Researcher: The target is a bacterial YkgJ family cysteine cluster protein.

Target sequence: MARMAKRAEKQEDLRFECTECGLCCTRRGKYAHVYLEDAEVDALARFLSLSRRAFLRRFTFVDELGWRQLRFPEQACPFLDQASGRCRVYPARPVQCRTFPFWREMIGPRGWTAEAKSLCEGVGRGRRYSRGEVEALFAQMDEWDGG

Starting minibinder: QEITEEELEIINRLIKILRRLIRKLNFILFILSHSGSGSSSAVSIIEDAVDIMKDAVLKLMELKKRRERQ

Computed backbone of the complex, before any changes:
């Protein structure tokens, strides 16, 4: 998968900026999952000034397979400010959200996929991300997912 | 003693592999469902694969529970 990112960087600059569009935070049906490992739970609880237990009770559930996930109200992540499109916990985002849209599945041989462009307004805008920066973001997600 | 310690280790590794694969497929389903570019056939096939893997994980977890009660 690293070869796909390297090829993408050669053919098209990977530009990105967060435009606060809110699209990545919106649940569409049953497929929007945000998984939380212990470190992410601790970081979010600390950021929100909650005990770990209070955070877990209010904002998470354990799915049938034993994965801890963030609860989603019907339309959006509980931390999305719907009026502004801003994430209330932006500095403490889980790895999944912190690396978005730099997921391997969003980047093809010629740069951003059509899917990436439709999911995120800021794809193709803003500053250029180098090959090294993109590969570092892939590595964060790989390490988080157990290698 | 229906399963051995070695078999339990294999079952635990299989559960871990399947859970991670389900998580990756859920990311793909998210991408396809939010972009509107996924065909209903492709989404349905991936959903079916996820359901089969979930059922296998749940059965393996139940087999572990029966050993623990012994």

Modeller: Nothing here is measured; all structures and effects on binding are computed predictions.

Researcher: The binder's Ile22 touches target Leu65, and its Asn26 meets target His33 and Tyr35. Its Ile31 sits among target Trp103, Glu105, Met106, Glu115 and Leu119, and its Glu47 bonds to target Lys30 and Tyr31. Is p.Ile22Trp + p.Asn26Lys + p.Ile31Trp + p.Glu47Leu predicted to bind more strongly?

Modeller: No, it is predicted to bind far more weakly. No reliable bound arrangement emerges, so contacts cannot explain why. Added bulk and lost polar bonds are both possibilities.

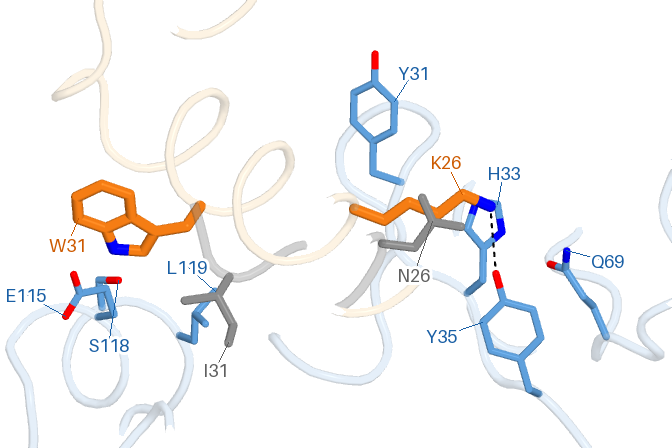
Mutations p.Ile31Trp and p.Asn26Lys, with old side chains gray, new ones orange, and target residues, including His33, Tyr35 and Leu119, blue. These views use one predicted model apiece and draw its polar contacts as dashes; a bond that most other predictions lack is treated as absent in the text.

Researcher: Phe30, in the binder's first helix, rests against target Tyr31. Does p.Phe30Thr outperform the parent sequence?

Modeller: No, it underperforms in the prediction. Threonine hydrogen-bonds to that tyrosine's backbone, but binder Ile31 loses target Trp103. This site probably prefers a large ring.

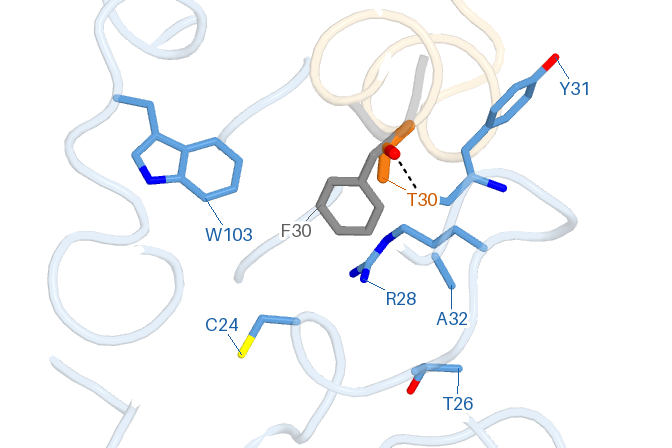
Mutation p.Phe30Thr near target Tyr31, Ala32 and Trp103.

Researcher: Binder Arg20 grazes target Trp67, Asp145 and Gly146, and binder Ile31 occupies its patch around target Met106. On the binder's second helix, Val43 brushes target Tyr31 and Val57 touches target Leu65. With p.Arg20Phe + p.Ile31Trp + p.Val43Trp + p.Val57Met, is it gain, loss or no real change?

Modeller: A predicted loss. Phenylalanine meets target Asp145 and methionine adds target Trp67, but binder Trp31 loses target Trp103 and binder Trp43 finds no stable partner. Tryptophan may be too bulky at 31, though neither mutant containing it isolates that.

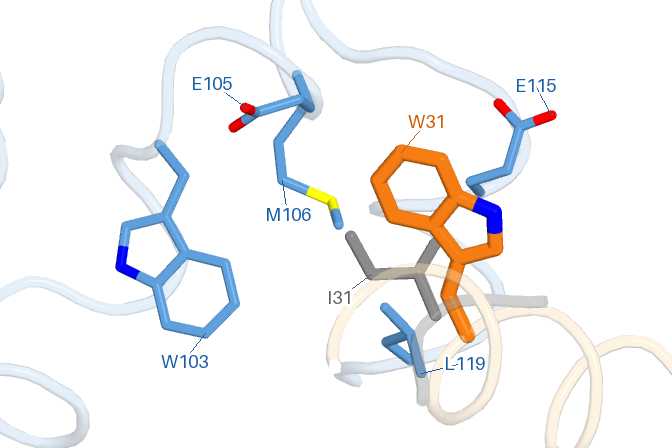
Mutation p.Ile31Trp among target Trp103, Met106 and Leu119.

Researcher: Binder Arg23 lies against target Tyr35, Trp67 and Trp144 and forms salt bridges with target Glu37 and Asp145. What's the likely effect of p.Arg23Lys?

Modeller: Likely no real change. Lysine retains target Tyr35, Trp67 and the Asp145 bridge, suggesting that another long, positive side chain will serve. The parent sequence keeps arginine.

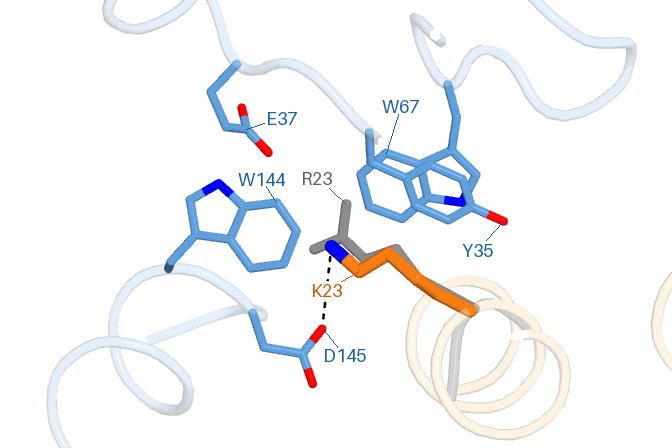
Mutation p.Arg23Lys near target Tyr35, Glu37 and Asp145.

Researcher: At that same aromatic and acidic site, does p.Arg23Ser improve binding over the parent sequence?

Modeller: No, predicted binding declines. Serine hardly reaches the target, the salt bridges vanish, and binder Ile22, Phe27 and Ile31 also lose contacts. Reach, charge or both seem to matter.

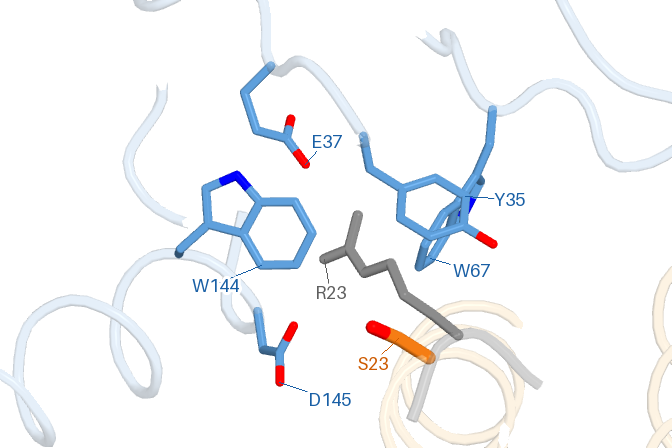
Mutation p.Arg23Ser near target Tyr35, Glu37 and Asp145.

Researcher: Binder Ile28 skims target Glu105, and binder Leu29 touches target Tyr31. The binder's loop residue Ser37 hydrogen-bonds to target Glu115, and its Lys54 pairs with target Glu64 beside Leu65. With p.Ile28Met + p.Leu29Ala + p.Ser37Lys + p.Lys54Tyr, does it hold on any differently?

Modeller: Yes, its modelled hold weakens. Methionine engages target Glu105 and alanine keeps target Tyr31, but the new lysine leaves target Glu115, and tyrosine touches target Glu64 without a salt bridge. Those lost polar bonds may outweigh the contacts gained.

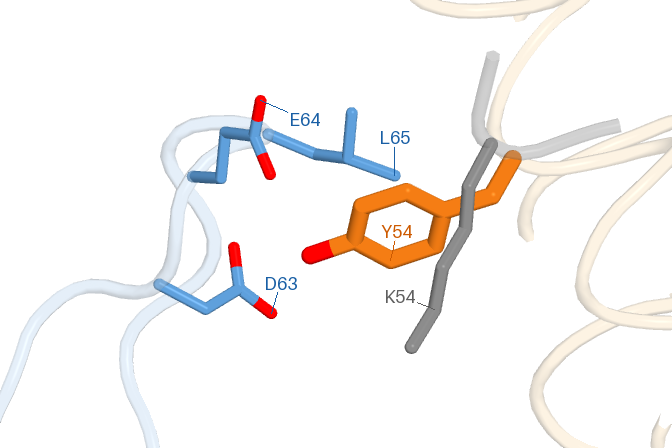
Mutation p.Lys54Tyr beside target Asp63, Glu64 and Leu65.

Researcher: Binder Arg19 hydrogen-bonds with target Leu65 and Trp67, while binder Arg23, Leu29 and Lys54 have the partners already described. Is p.Arg19Gln + p.Arg23Tyr + p.Leu29Phe + p.Lys54His predicted to bind more strongly?

Modeller: No, weaker binding is expected. Each new side chain keeps some packing, but the salt bridges to target Glu37, Asp145 and Glu64 disappear. Removing positive charge opposite these acids is a plausible cause.

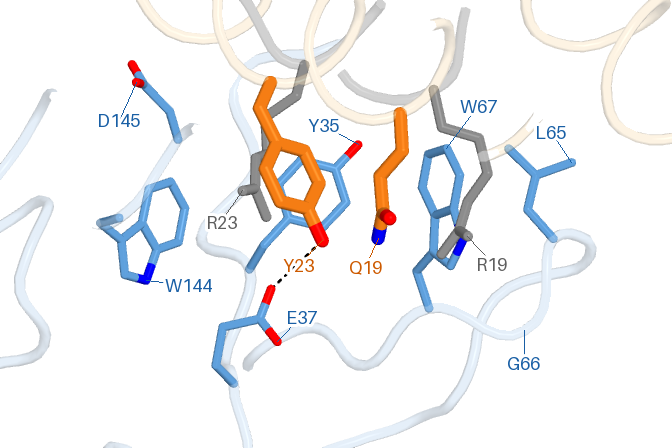
Mutations p.Arg23Tyr and p.Arg19Gln near target Glu37, Trp67 and Asp145.

Researcher: Phe27, in the binder's first helix, nestles against target Tyr35, Gln96, Met141 and Trp144. Does p.Phe27Arg outperform the parent sequence?

Modeller: Yes, it is predicted to, and this mutant becomes the parent sequence. Arginine lies along target Trp103 and Met141 and bridges target Glu105 and Asp145, while binder Arg19 gains a bridge to target Glu37. Its long stem probably preserves packing while its charged tip engages acids that phenylalanine cannot.

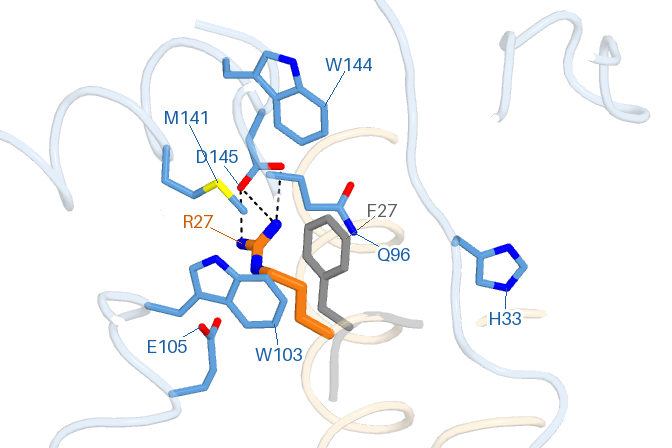
Mutation p.Phe27Arg among target Trp103, Glu105, Met141 and Asp145.

Researcher: Binder Phe30 now touches target Tyr31, Ala32 and Trp103. Say we introduce p.Phe30Trp: gain, loss or no real change?

Modeller: No real change is predicted, so phenylalanine stays. Tryptophan reaches target Phe100 and Leu119 but gives up Ala32. The site seems to accommodate either ring.

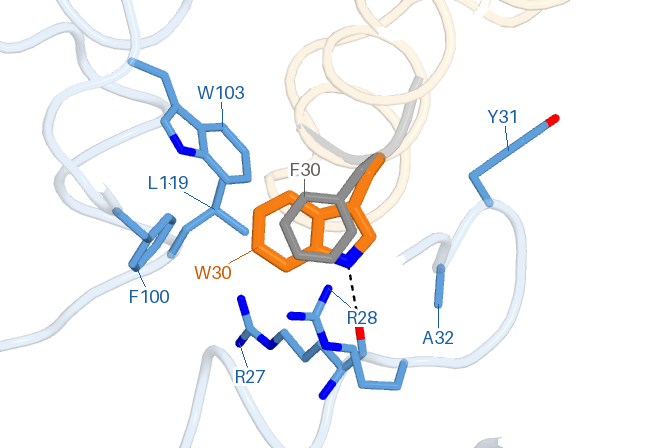
Mutation p.Phe30Trp among target Tyr31, Phe100, Trp103 and Leu119.

Researcher: Binder Ile22 now touches target Trp67, and binder Arg23 meets target Tyr35, Trp144 and Glu37. The binder's Ser37 bonds to target Glu115, and its Leu58 touches target Leu65. What's the likely effect of p.Ile22Met + p.Arg23Ile + p.Ser37Asn + p.Leu58Ala?

Modeller: A loss in predicted binding. Methionine spans target Leu65 and Trp67, but isoleucine cannot bridge target Glu37, asparagine leaves target Glu115, and alanine scarcely reaches target Leu65. Any of these losses could contribute.

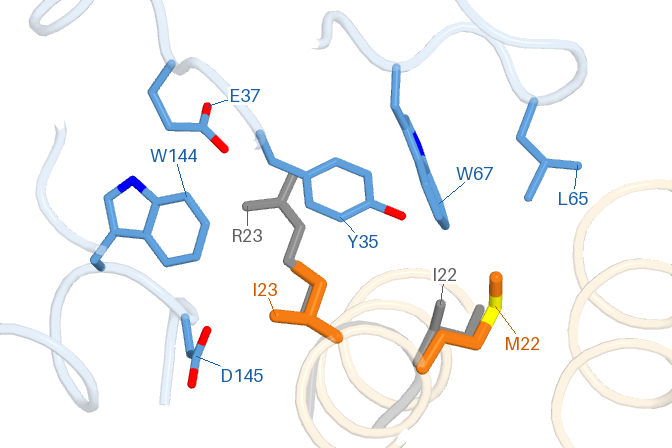
Mutations p.Arg23Ile and p.Ile22Met near target Glu37, Leu65 and Trp67.

Researcher: Binder Lys24 pairs with target Glu105, and binder Asn26 meets target His33 and Tyr35. The binder's Phe30 sits as before, and its Arg67 has no lasting target contact. Does p.Lys24Arg + p.Asn26Tyr + p.Phe30Trp + p.Arg67Tyr improve binding?

Modeller: Yes, computed binding improves, and all four enter the parent sequence. Binder Arg24 keeps the bridge, binder Tyr26 lies against target Tyr31 and His33, and binder Tyr67 remains unengaged. Binder Trp30 touches target Tyr31, Ala32, Phe100, Trp103 and Leu119, and hydrogen-bonds to the backbone of target Arg27. Since that tryptophan alone makes little difference, the neighbouring rings may cooperate, but no single mutation can take the credit.

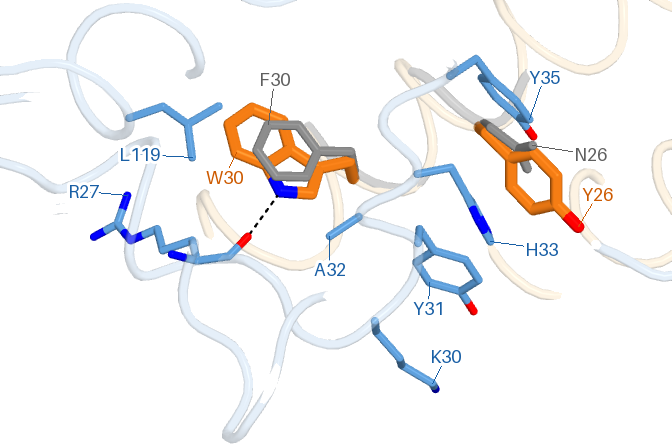
Mutations p.Phe30Trp and p.Asn26Tyr near target Arg27, Tyr31 and His33.

Researcher: Binder His34 leans on target Arg27. If we swap in p.His34Glu, does the binder hold on any differently?

Modeller: Not really; the predicted hold is the same, and histidine stays. Glutamate touches that arginine without forming a salt bridge, which may be why its charge adds little.

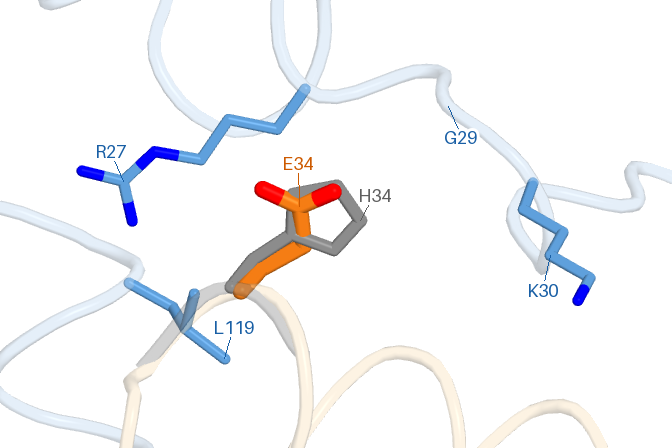
Mutation p.His34Glu near target Arg27 and Lys30.

Researcher: Glu2, in the binder's opening loop, has no stable target partner. Is p.Glu2Val predicted to bind more strongly?

Modeller: No, it appears comparable, presumably because valine has no partner either. The parent sequence is unchanged.

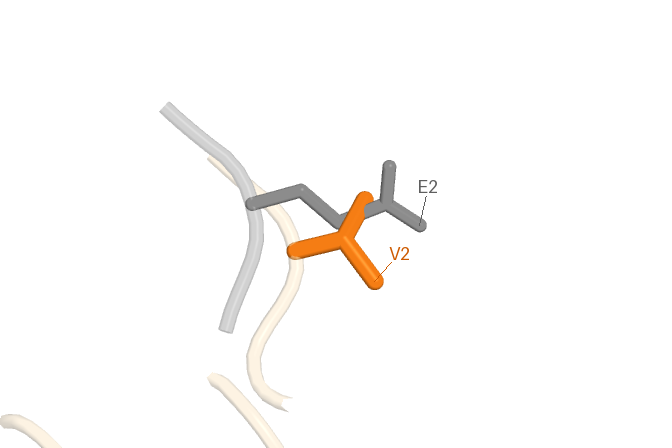
Mutation p.Glu2Val, with no target residue near enough to draw.

Researcher: Binder Arg23 bridges target Glu37, and binder Arg27 bridges target Glu105 and Asp145. Binder Ser37 and Glu47 hydrogen-bond to target Glu115 and Tyr31, respectively. Does p.Arg23Ala + p.Arg27Met + p.Ser37Met + p.Glu47Asp outperform the parent sequence?

Modeller: No, it is predicted to underperform. Binder Ala23 and Met27 retain some packing without the bridges, and binder Met37 disengages. Aspartate trades the hydrogen bond for a bridge to target Lys30, apparently too little compensation.

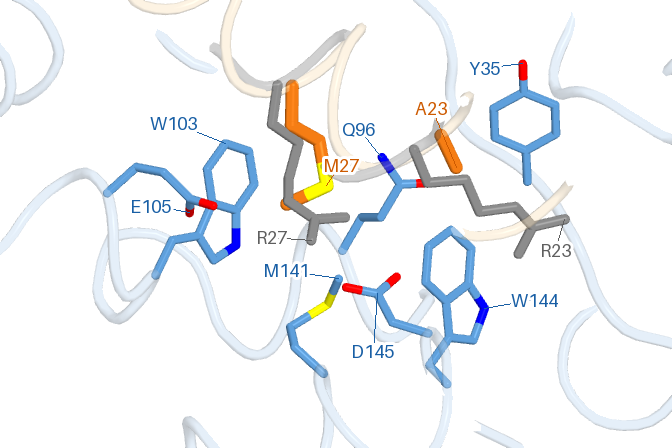
Mutations p.Arg27Met and p.Arg23Ala near target Tyr35, Glu105 and Asp145.

Researcher: Binder Ile22, Arg24, Leu29 and Leu58 contact target Trp67, Glu105, Tyr31 and Leu65, respectively. Suppose we make p.Ile22Ala + p.Arg24Lys + p.Leu29Phe + p.Leu58Met: gain, loss or no real change?

Modeller: A large predicted loss. Alanine and methionine only graze their partners, lysine switches to target Asp145, and phenylalanine keeps target Tyr31. Binder Arg19 also loses its bonds to target Glu37 and Asp145. Thinner packing and rearranged charge pairs may contribute, though they do not clearly explain the size of the drop.

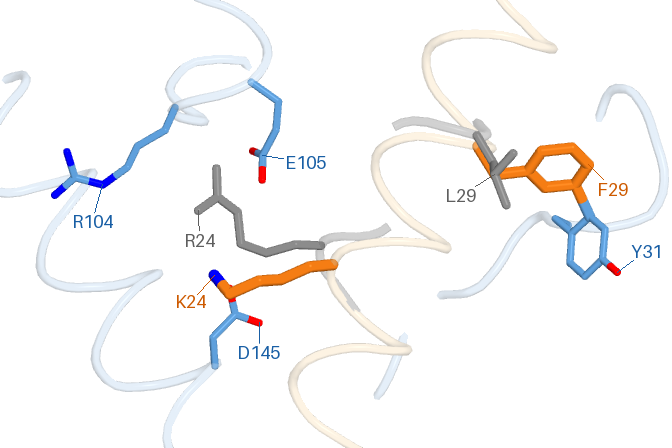
Mutations p.Arg24Lys and p.Leu29Phe near target Tyr31, Glu105 and Asp145.

Researcher: Binder Arg23, Arg24 and Arg27 together bridge target Glu37, Glu105 and Asp145, while binder Val57 touches target Leu65. What's the likely effect of p.Arg23Trp + p.Arg24Gln + p.Arg27Val + p.Val57Leu?

Modeller: A large loss in binding is expected. Tryptophan spreads across target Tyr35, Gln96, Trp103, Met141 and Trp144, glutamine hydrogen-bonds to target Glu105, and valine and leucine both make contact. Yet the replaced arginines' salt bridges are gone, and packing seems a poor substitute.

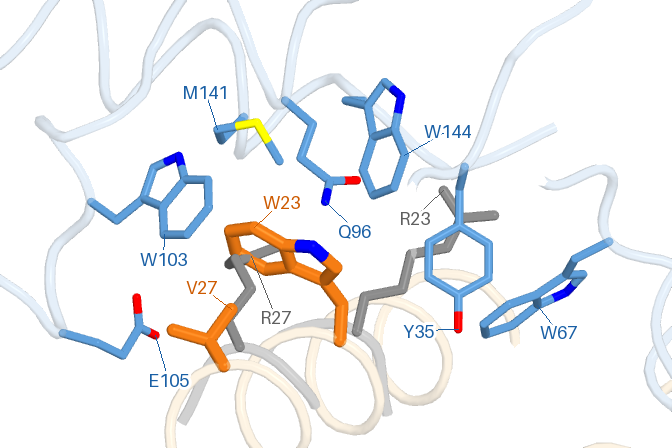
Mutations p.Arg23Trp and p.Arg27Val among target Tyr35, Trp103, Glu105 and Trp144.

Researcher: Which design comes out best overall?

Modeller: The one carrying p.Lys24Arg + p.Asn26Tyr + p.Phe27Arg + p.Phe30Trp + p.Arg67Tyr, which is predicted to be far better than the start.

Final sequence: QEITEEELEIINRLIKILRRLIRRLYRILWILSHSGSGSSSAVSIIEDAVDIMKDAVLKLMELKKRYERQ

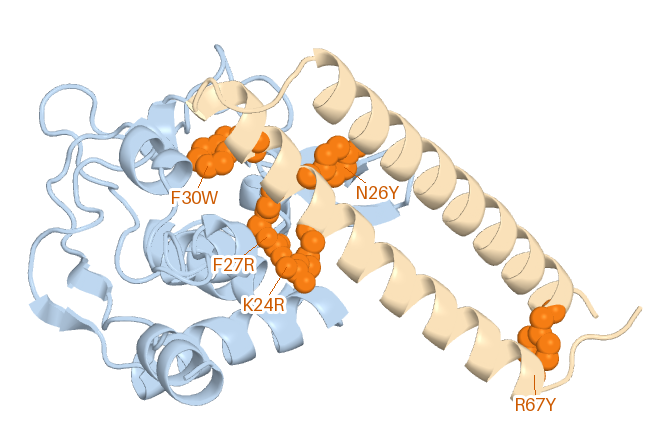
The final complex, with the target pale blue, the binder pale orange, and side chains that differ from the start as orange spheres.

Researcher: What does this target want from a binder?

Modeller: The predictions favor long, positive side chains at binder positions 19, 23, 24 and 27, facing target Glu37, Glu105 and Asp145. Arginine at 27 has the clearest individual support, and lysine appears acceptable at 23. Along the same helix, they favor a large aromatic at 30, with tryptophan there and tyrosine at 26 both meeting target Tyr31 in the best design.

That design also keeps isoleucine at 31, serine at 37 for target Glu115, glutamate at 47 for target Tyr31 and lysine at 54 for target Glu64. Hydrophobic side chains at 22, 57, 58 and 61 cover target Leu65 and Trp67. Support for these is less direct, coming from contacts and combined mutations.

The predictions argue against short side chains at 23 or 30 and, more tentatively, tryptophan at 31 or thinner packing at 22 and 58. Above all, they favor keeping the first helix's salt bridges over exchanging them for hydrophobic contact.